Side-chain substitutions in a nanobody against a DUF4258 protein

An arginine on a strand of the target, a DUF4258 domain-containing protein from Thermococcaceae, marks the modelled binding site: the starting nanobody (VHH) pairs with its backbone, packs against it and meets its charge with a glutamate. All structures and binding outcomes here are computational estimates, and none has been measured.

Target sequence: MDFRKFVRLLDSGSISEILLTDHVKLRLKQRNVDPKLVEELLLKRQKALRGVEHQGGNRFKLTYVHPESRGMDLVIVVEARERKSKMRLTVITAFPQPASRRIRVSEDGEKC

Starting nanobody: EVQLVESGGGLVQPGGSLTLSCAASGFLVRQRGMAWYRQAPGKKRELVAGIDDKGRTNYMDSVKGRFTISRDNAKNSVYLQMNSLRAEDTAVYYCATANQRGERIYRVWGQGTLVTVSS

Structure prediction before any mutation:
């Protein structure tokens, strides 16, 4: 999926569905990440989006300001498949991280 | 407009060497972090080497000692010297930087250059 098209569809809310498997939901709960919060960010809170990275193919890494934890981001990795001028998002993983770990223009790329 | 153009890929035998080049436009490479990533068929894109805006470098473990990232500010370019190439180094190599638009930071990629290591 094209990166520019992904961003346009995300910003316009052109999402036909968001899929979270039971396995992903369990892992999110183990990390104290509410699956409903992940869906809300993807559908409604693009003003909280701070970073976008195309990870190749249909995989995208999104960094949102965490709405419930000061100084934190919520990172959401999705696969996106185009469906009738909208897209289906499959959540691969999500995790909180300190906002200090955001990608910076001064830095050499993704860090562990 | 921030743009990156990779070149220098090709077919090489195991144990051989290649130099990849990344020509940048729309920004100065001395002012930003720059990186090389690679993607083999069916695999996710992975960080190979990076250089920050202060010239500090990092490398993935499997290329450390064999690959060297460098920056030429006069040519506004970044290079990846690849030595002792192995079959597992076969991939499309991408130059990368970050671009800020408002409060968002976007990863920027070039078109990629194919490296094939094969006898």
């Amino acid at each position: 999926m094209d990166f520019r098209k992904f961003v346009r569809l995300l910003d316009s809310g052109s999402i036909s569905e968001i899929l979270l498997t039971d396995h992903v939901k369990l892992r999110l709960k183990q990390r104290n990440v509410d699956p409903k919060l992940v869906e809300e960010l993807l559908l409604k809170r693009q003003k909280a989006l701070r970073g976008v990275e195309h990870q190749g193919g249909n995989r995208f890494k999104l960094t949102y300001v965490h709405p419930e934890s000061r100084g934190m981001d919520l990172v959401i990795v999705v696969e996106a498949r185009e469906r009738k001028s909208k897209m289906r998002l499959t959540v691969i993983t999500a995790f909180p991280q300190p906002a200090s770990r955001r990608i910076r223009v001064s830095e050499d790329g993704e860090k562990c | 407009e921030v743009q990156l153009v990779e070149s220098g890929g090709g077919l090489v035998q195991p144990g051989g060497s290649l130099t990849l080049s990344c020509a940048a436009s729309g920004f100065l490479v001395r002012q930003r972090g720059m990186a090389w990533y690679r993607q083999a068929p069916g695999k996710k894109r992975e960080l190979v080497a990076g250089i920050d805006d202060k010239g500090r470098t990092n490398y993935m473990d499997s290329v450390k000692g064999r690959f060297t990232i460098s920056r030429d500010n006069a040519k506004n370019s970044v290079y990846l010297q690849m030595n002792s190439l192995r079959a597992e180094d076969t991939a499309v190599y991408y130059c990368a930087t970050a671009n800020q638009r408002g409060e968002r930071i976007y990863r920027v990629w070039g078109q990629g250059t194919l490296v094939t290591v094969s006898s």

That arginine is target R50. The binder's CDR3 runs alongside its strand, while CDR1 and CDR2 meet a loop carrying target V105, S106 and D108. Each variant carries substitutions in the binder and is compared with the reference, the best design so far, from which it is made.

Following R104→W, the complex shows greatly impaired predicted binding. In the reference, this CDR3 arginine forms a salt bridge with target D11, hydrogen-bonds to the backbone of target Q46 and lies against target L49 and R50. Tryptophan cannot supply the charge, which may be why the variant has no reliable pose.

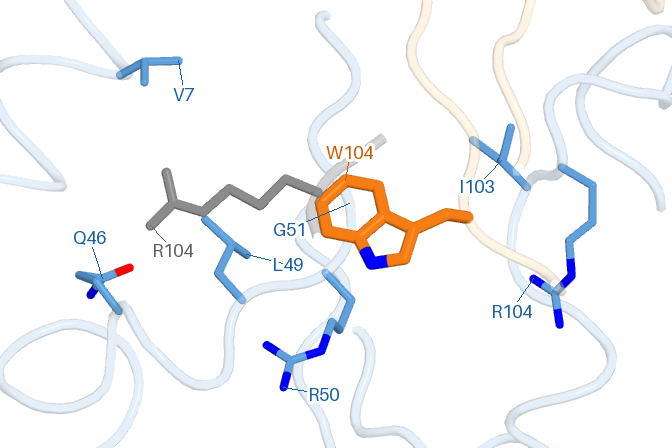
R104→W is overlaid on the reference pose, with the old side chain gray, the new one orange and target residues, including Q46, L49 and R50, blue. Throughout, dashed lines are the polar contacts of just the one model drawn; the discussion ignores those that don't recur across predictions.

G33→V is predicted to be strongly unfavorable. The CDR1 glycine shares a backbone hydrogen bond with target V105, and with valine the binder cannot be placed with confidence. A branched side chain may obstruct this close approach.

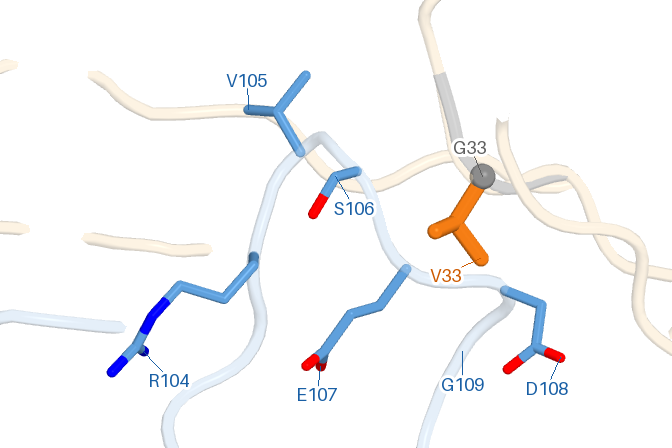
G33→V is overlaid on the reference pose beside target V105 and S106.

Relative to the reference, I105→L makes the modelled interaction much weaker. This CDR3 isoleucine pairs with the backbone of target R50 and V52 and rests on target I103. Leucine gives no dependable pose despite its equal size, suggesting that isoleucine's strand-favoring β-branch matters.

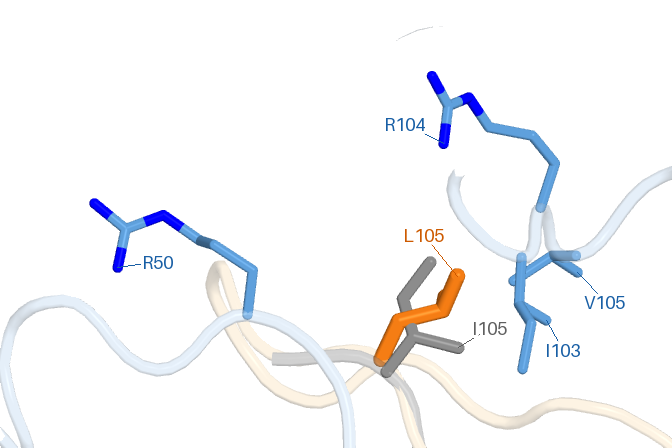
I105→L appears on the reference pose with target R50, I103 and V105.

Following G50→H, predicted binding falls sharply. The CDR2 glycine only grazes target D108, and the variant has no settled placement. So slight a contact explains little, although there may be no room for a ring.

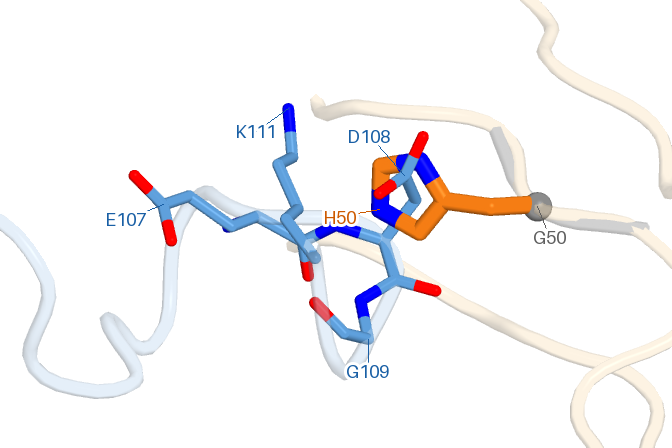
G50→H is superimposed on the reference pose near target D108 and K111.

R32→I/Y106→E is computed to be highly unfavorable. Binder R32 in CDR1 lies against target V105, and binder Y106 in CDR3 covers target F3, V7 and V52. A carboxylate on that hydrophobic patch could explain the lack of a reliable pose, but the two substitutions cannot be separated.

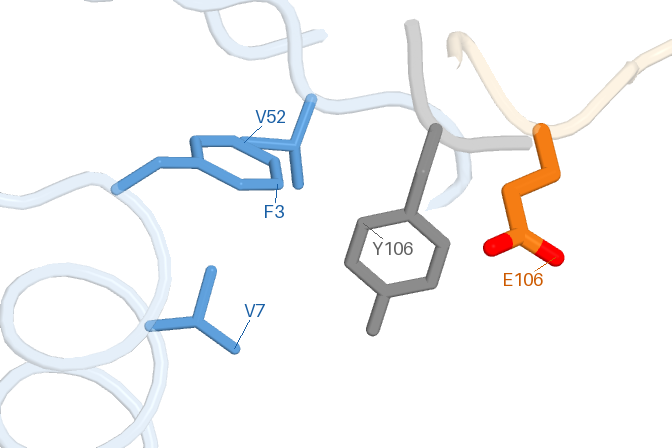
Y106→E is overlaid on the reference pose against target F3, V7 and V52.

Relative to the reference, D53→Y makes the predicted interaction stronger, and this variant becomes the reference. The CDR2 aspartate packs against target S106 and shares a backbone hydrogen bond with it, whereas the tyrosine merely brushes target E110. The pose shifts, and the backbone of binder G26 gains a hydrogen bond to target R4. The benefit may come from this shift, or from removing a negative charge near an acidic loop, more than from the ring itself.

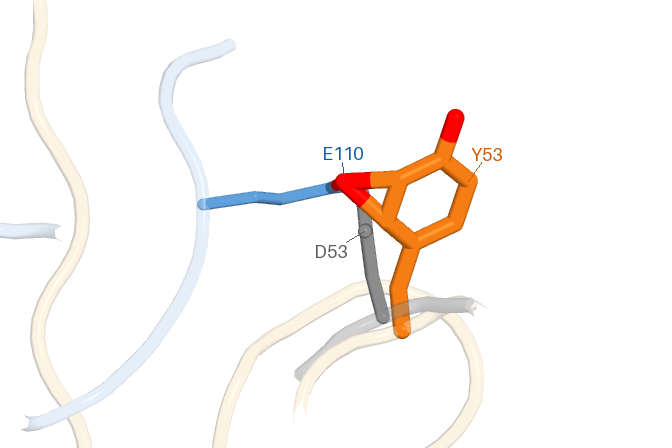
D53→Y is shown with target E110, with the old binder laid onto the new pose.

Following R104→K, the complex shows severely impaired computed binding. Lysine retains the salt bridge with target D11 and the packing against target L49 and R50, but loses the hydrogen bond to the backbone of target Q46. Charge alone thus seems insufficient: arginine's broad guanidinium group can engage the acid and the backbone together.

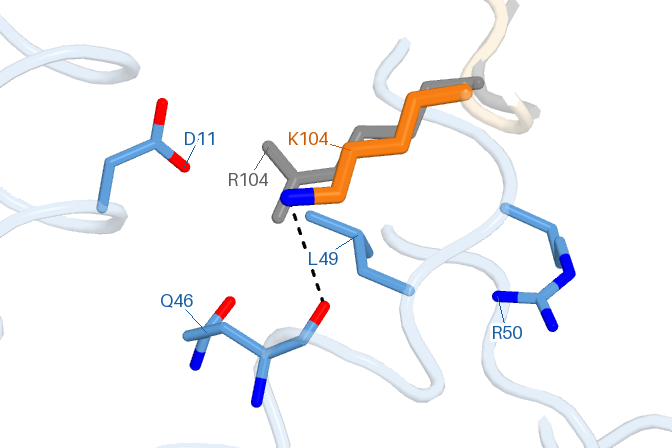
R104→K is shown with target D11, Q46, L49 and R50.

R104→Y is strongly unfavorable in the prediction. No trustworthy pose replaces the one in which arginine links target D11 and Q46. As with tryptophan, an aromatic ring appears unable to stand in for those polar contacts.

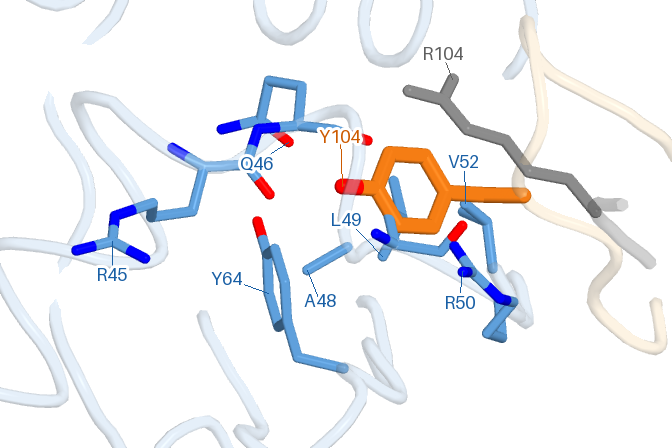
R104→Y appears on the reference pose near target Q46, L49 and R50.

Relative to the reference, Q31→Y makes the expected interaction far weaker. The CDR1 glutamine has no consistent target contact. Tyrosine lies against target L49, R50 and G51 and hydrogen-bonds to the L49 backbone, but in a different pose. CDR3 occupies that surface in the reference, so the new contacts probably come at the expense of a better arrangement.

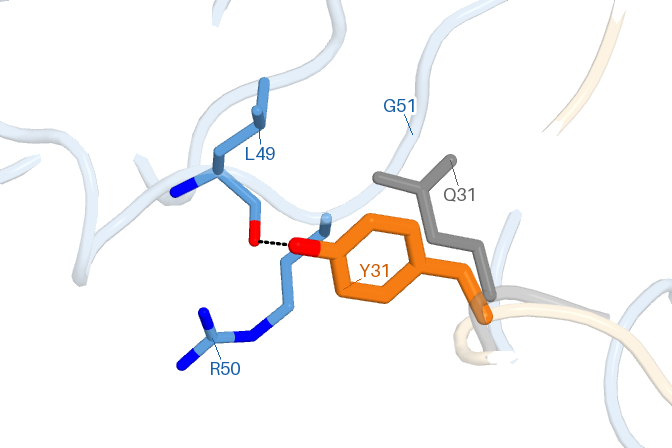
Q31→Y is shown with target L49, R50 and G51, with the old binder laid onto the new pose.

Following D52→S, predicted binding improves, and the substitution joins D53→Y in the reference. The CDR2 aspartate makes no lasting contact, while serine settles against target D108. A small neutral side chain can plausibly approach this acid without the repulsion an aspartate would meet.

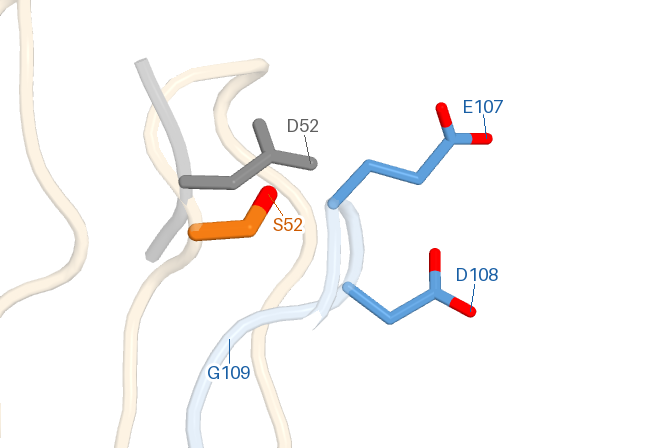
D52→S is shown beside target E107, D108 and G109.

R107→Q is predicted to be very unfavorable. In the reference, this CDR3 arginine pairs with the backbone of target V52 and H54, lies against target E53 and I103, and forms salt bridges with target E53 and E110. Glutamine leaves the pose uncertain, probably because it offers neither glutamate a countercharge.

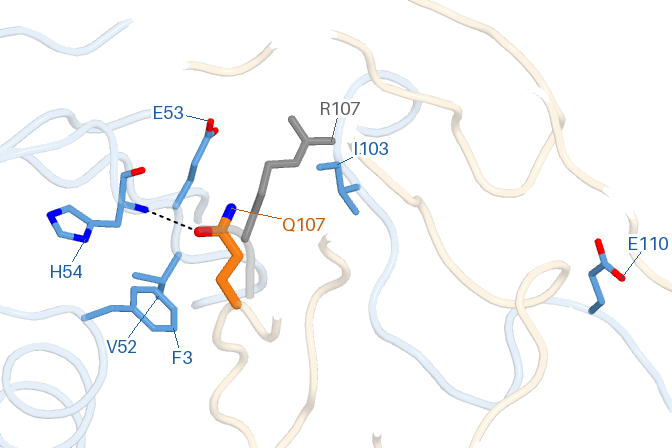
R107→Q is shown with target V52, E53, H54, I103 and E110.

Relative to the reference, R104→E/V108→W makes the modelled interaction much weaker, with no reliable pose. Glutamate reverses the charge that pairs with target D11, and tryptophan enlarges a CDR3 valine resting on target F3. The other variants at position 104 suggest that the reversal could suffice, though the added bulk may contribute.

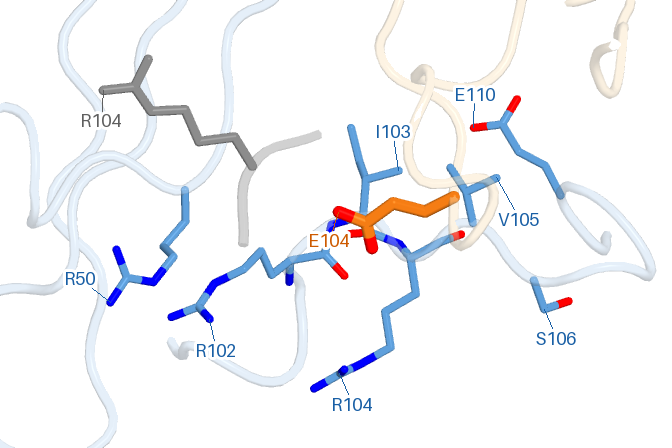
R104→E is overlaid on the reference pose with target R50, I103 and V105.

Following S52→Y, the complex shows impaired predicted binding. Serine touches only target D108, whereas tyrosine spreads over target E107, D108 and K111 and hydrogen-bonds to the E107 backbone. These added contacts do not explain the decline, but the position appears to prefer a small neutral residue.

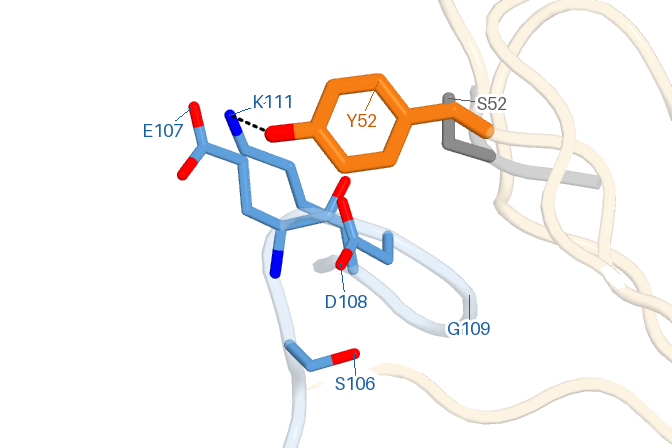
S52→Y is shown with target E107, D108 and K111.

N58→M/E103→L is computed to be strongly unfavorable. Binder N58 in CDR2 hydrogen-bonds to the backbone of target E110, and binder E103 in CDR3 packs and forms a salt bridge with target R50. The hydrophobic replacements remove both polar groups and give no dependable pose. Either loss could be responsible.

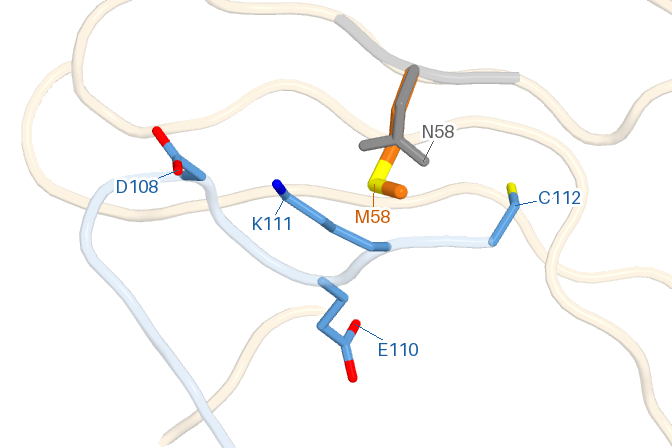
N58→M appears on the reference pose near target E110, K111 and C112.

Relative to the reference, R107→M makes the predicted interaction far weaker, and the binder's placement becomes uncertain. Methionine resembles arginine's aliphatic stem but cannot form salt bridges with target E53 or E110. Together with the glutamine variant, this points to a need for positive charge.

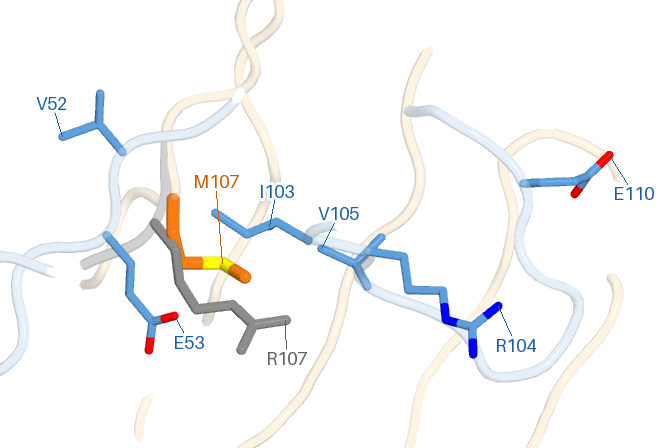
R107→M is shown with target E53, I103 and E110.

Following Y106→F, computed binding is greatly impaired, and no reliable pose emerges. Phenylalanine keeps the ring that covers target F3, V7 and V52 and lacks only the hydroxyl. That group has no identified hydrogen bond to the target, so the contacts leave this result unexplained.

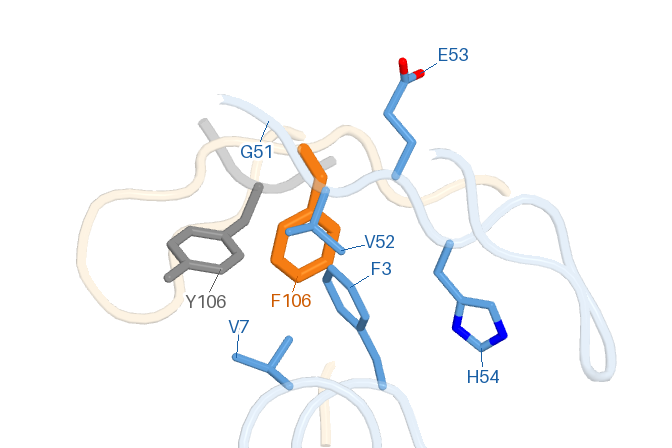
Y106→F is superimposed on the reference pose against target F3, V7 and V52.

I105→W is predicted to be unfavorable. Tryptophan preserves the backbone pairing with target R50 and V52 and the contact with target I103. It adds a hydrogen bond to the R50 backbone and packing against target R50, G51 and E53. Elsewhere, binder R32 and G33 regain target V105 and binder Y53 meets target S106, while binder E1 and K44 leave the like-charged target D2 and R101, respectively. These changes do not account for the decline, although tryptophan, like leucine, lacks a β-branch.

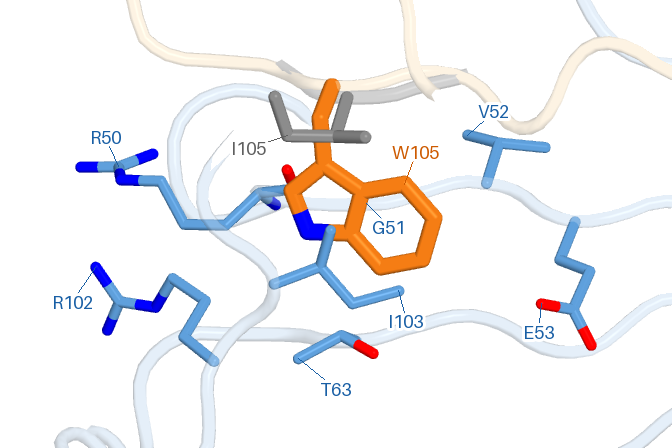
I105→W is shown with target R50, G51, V52, E53 and I103.

Relative to the reference, R32→D/Y53→S makes the modelled interaction stronger, and both substitutions are carried forward. Beforehand, binder R32 sits near the like charge of target R4, and binder Y53 rests on target E107. Neither replacement holds a steady contact. Binder V2 gains a backbone hydrogen bond to target D2 and packing against target R4, binder Y37 meets target E110, and binder R107 loses its salt bridge with target E53. Relief of repulsion near target R4 is a plausible cause, but neither substitution is tested alone.

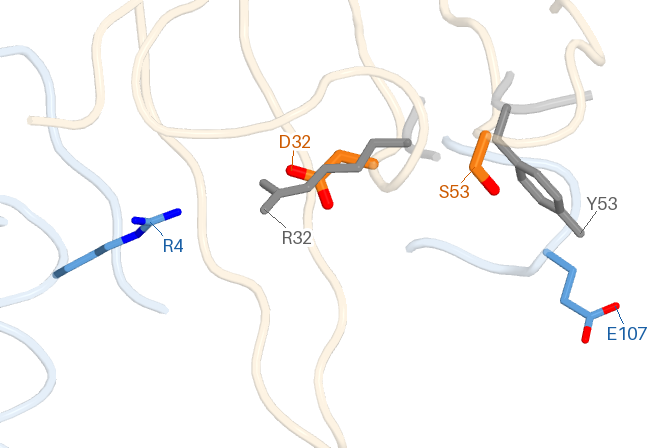
R32→D/Y53→S is shown with target R4 and E107.

Following I105→L/V108→W, predicted binding drops steeply and the pose changes. Isoleucine lies against target I103 and V105, but leucine moves to target F3, V7 and V52, keeping the backbone pairing with V52 and losing that with target R50. Binder position 108 moves from target F3 to R50. CDR3 thus seems to lose its alignment along the strand, consistent with the earlier cost of I105→L alone, although tryptophan's share is unknown.

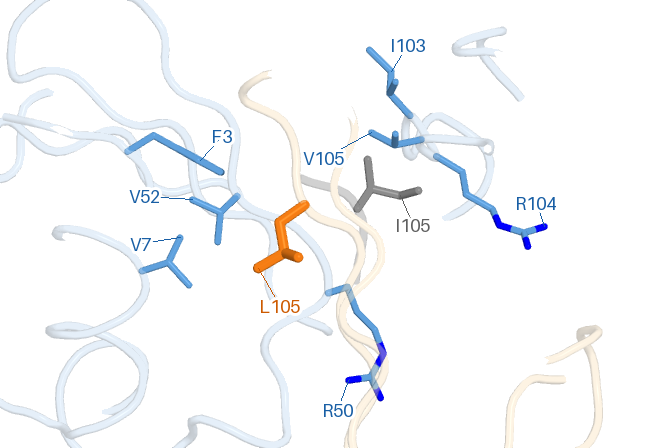
I105→L is shown with target F3, V7, R50, V52 and I103.

The best design overall is the starting nanobody with R32→D/D52→S/D53→S. It is predicted to bind far better than the start, and its interface is modelled with confidence.

Final nanobody: EVQLVESGGGLVQPGGSLTLSCAASGFLVRQDGMAWYRQAPGKKRELVAGISSKGRTNYMDSVKGRFTISRDNAKNSVYLQMNSLRAEDTAVYYCATANQRGERIYRVWGQGTLVTVSS

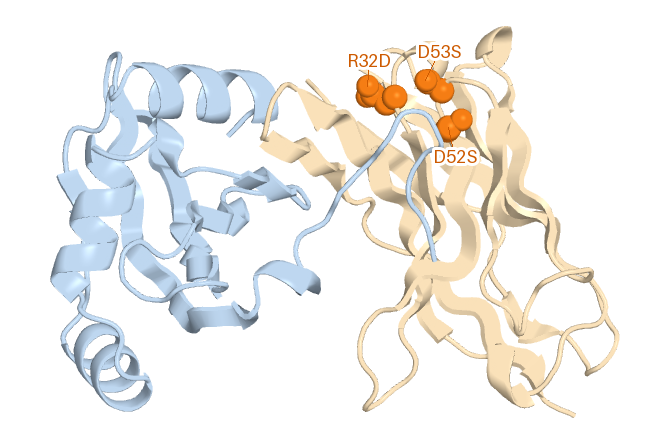
The final complex is shown with the target pale blue, the binder pale orange and the side chains that differ from the start as orange spheres.

The predictions favor a binder whose CDR3 pairs with the target strand from R50 to H54 and has closely fitted side chains along it. These are arginine at 104 for target D11 and Q46, isoleucine at 105 against target I103 and V105, tyrosine at 106 over target F3, V7 and V52, and arginine at 107 near target E53 and E110. Even conservative replacements at 104, 105 and 106 carry large predicted costs, as does neutralizing 107. Binder N58, E103 and V108 also appear worth keeping, although they are varied only in double substitutions.

Around this core, the predictions favor glycine at binder positions 33 and 50, a small neutral residue at 52 and an uncharged one at 53, toward the target's acidic loop. Less certainly, they favor removing the positive charge at 32, near target R4. They disfavor aspartate at 52 or 53 and bulky aromatics at 31, 52 or 105, which touch more of the target yet weaken the computed binding.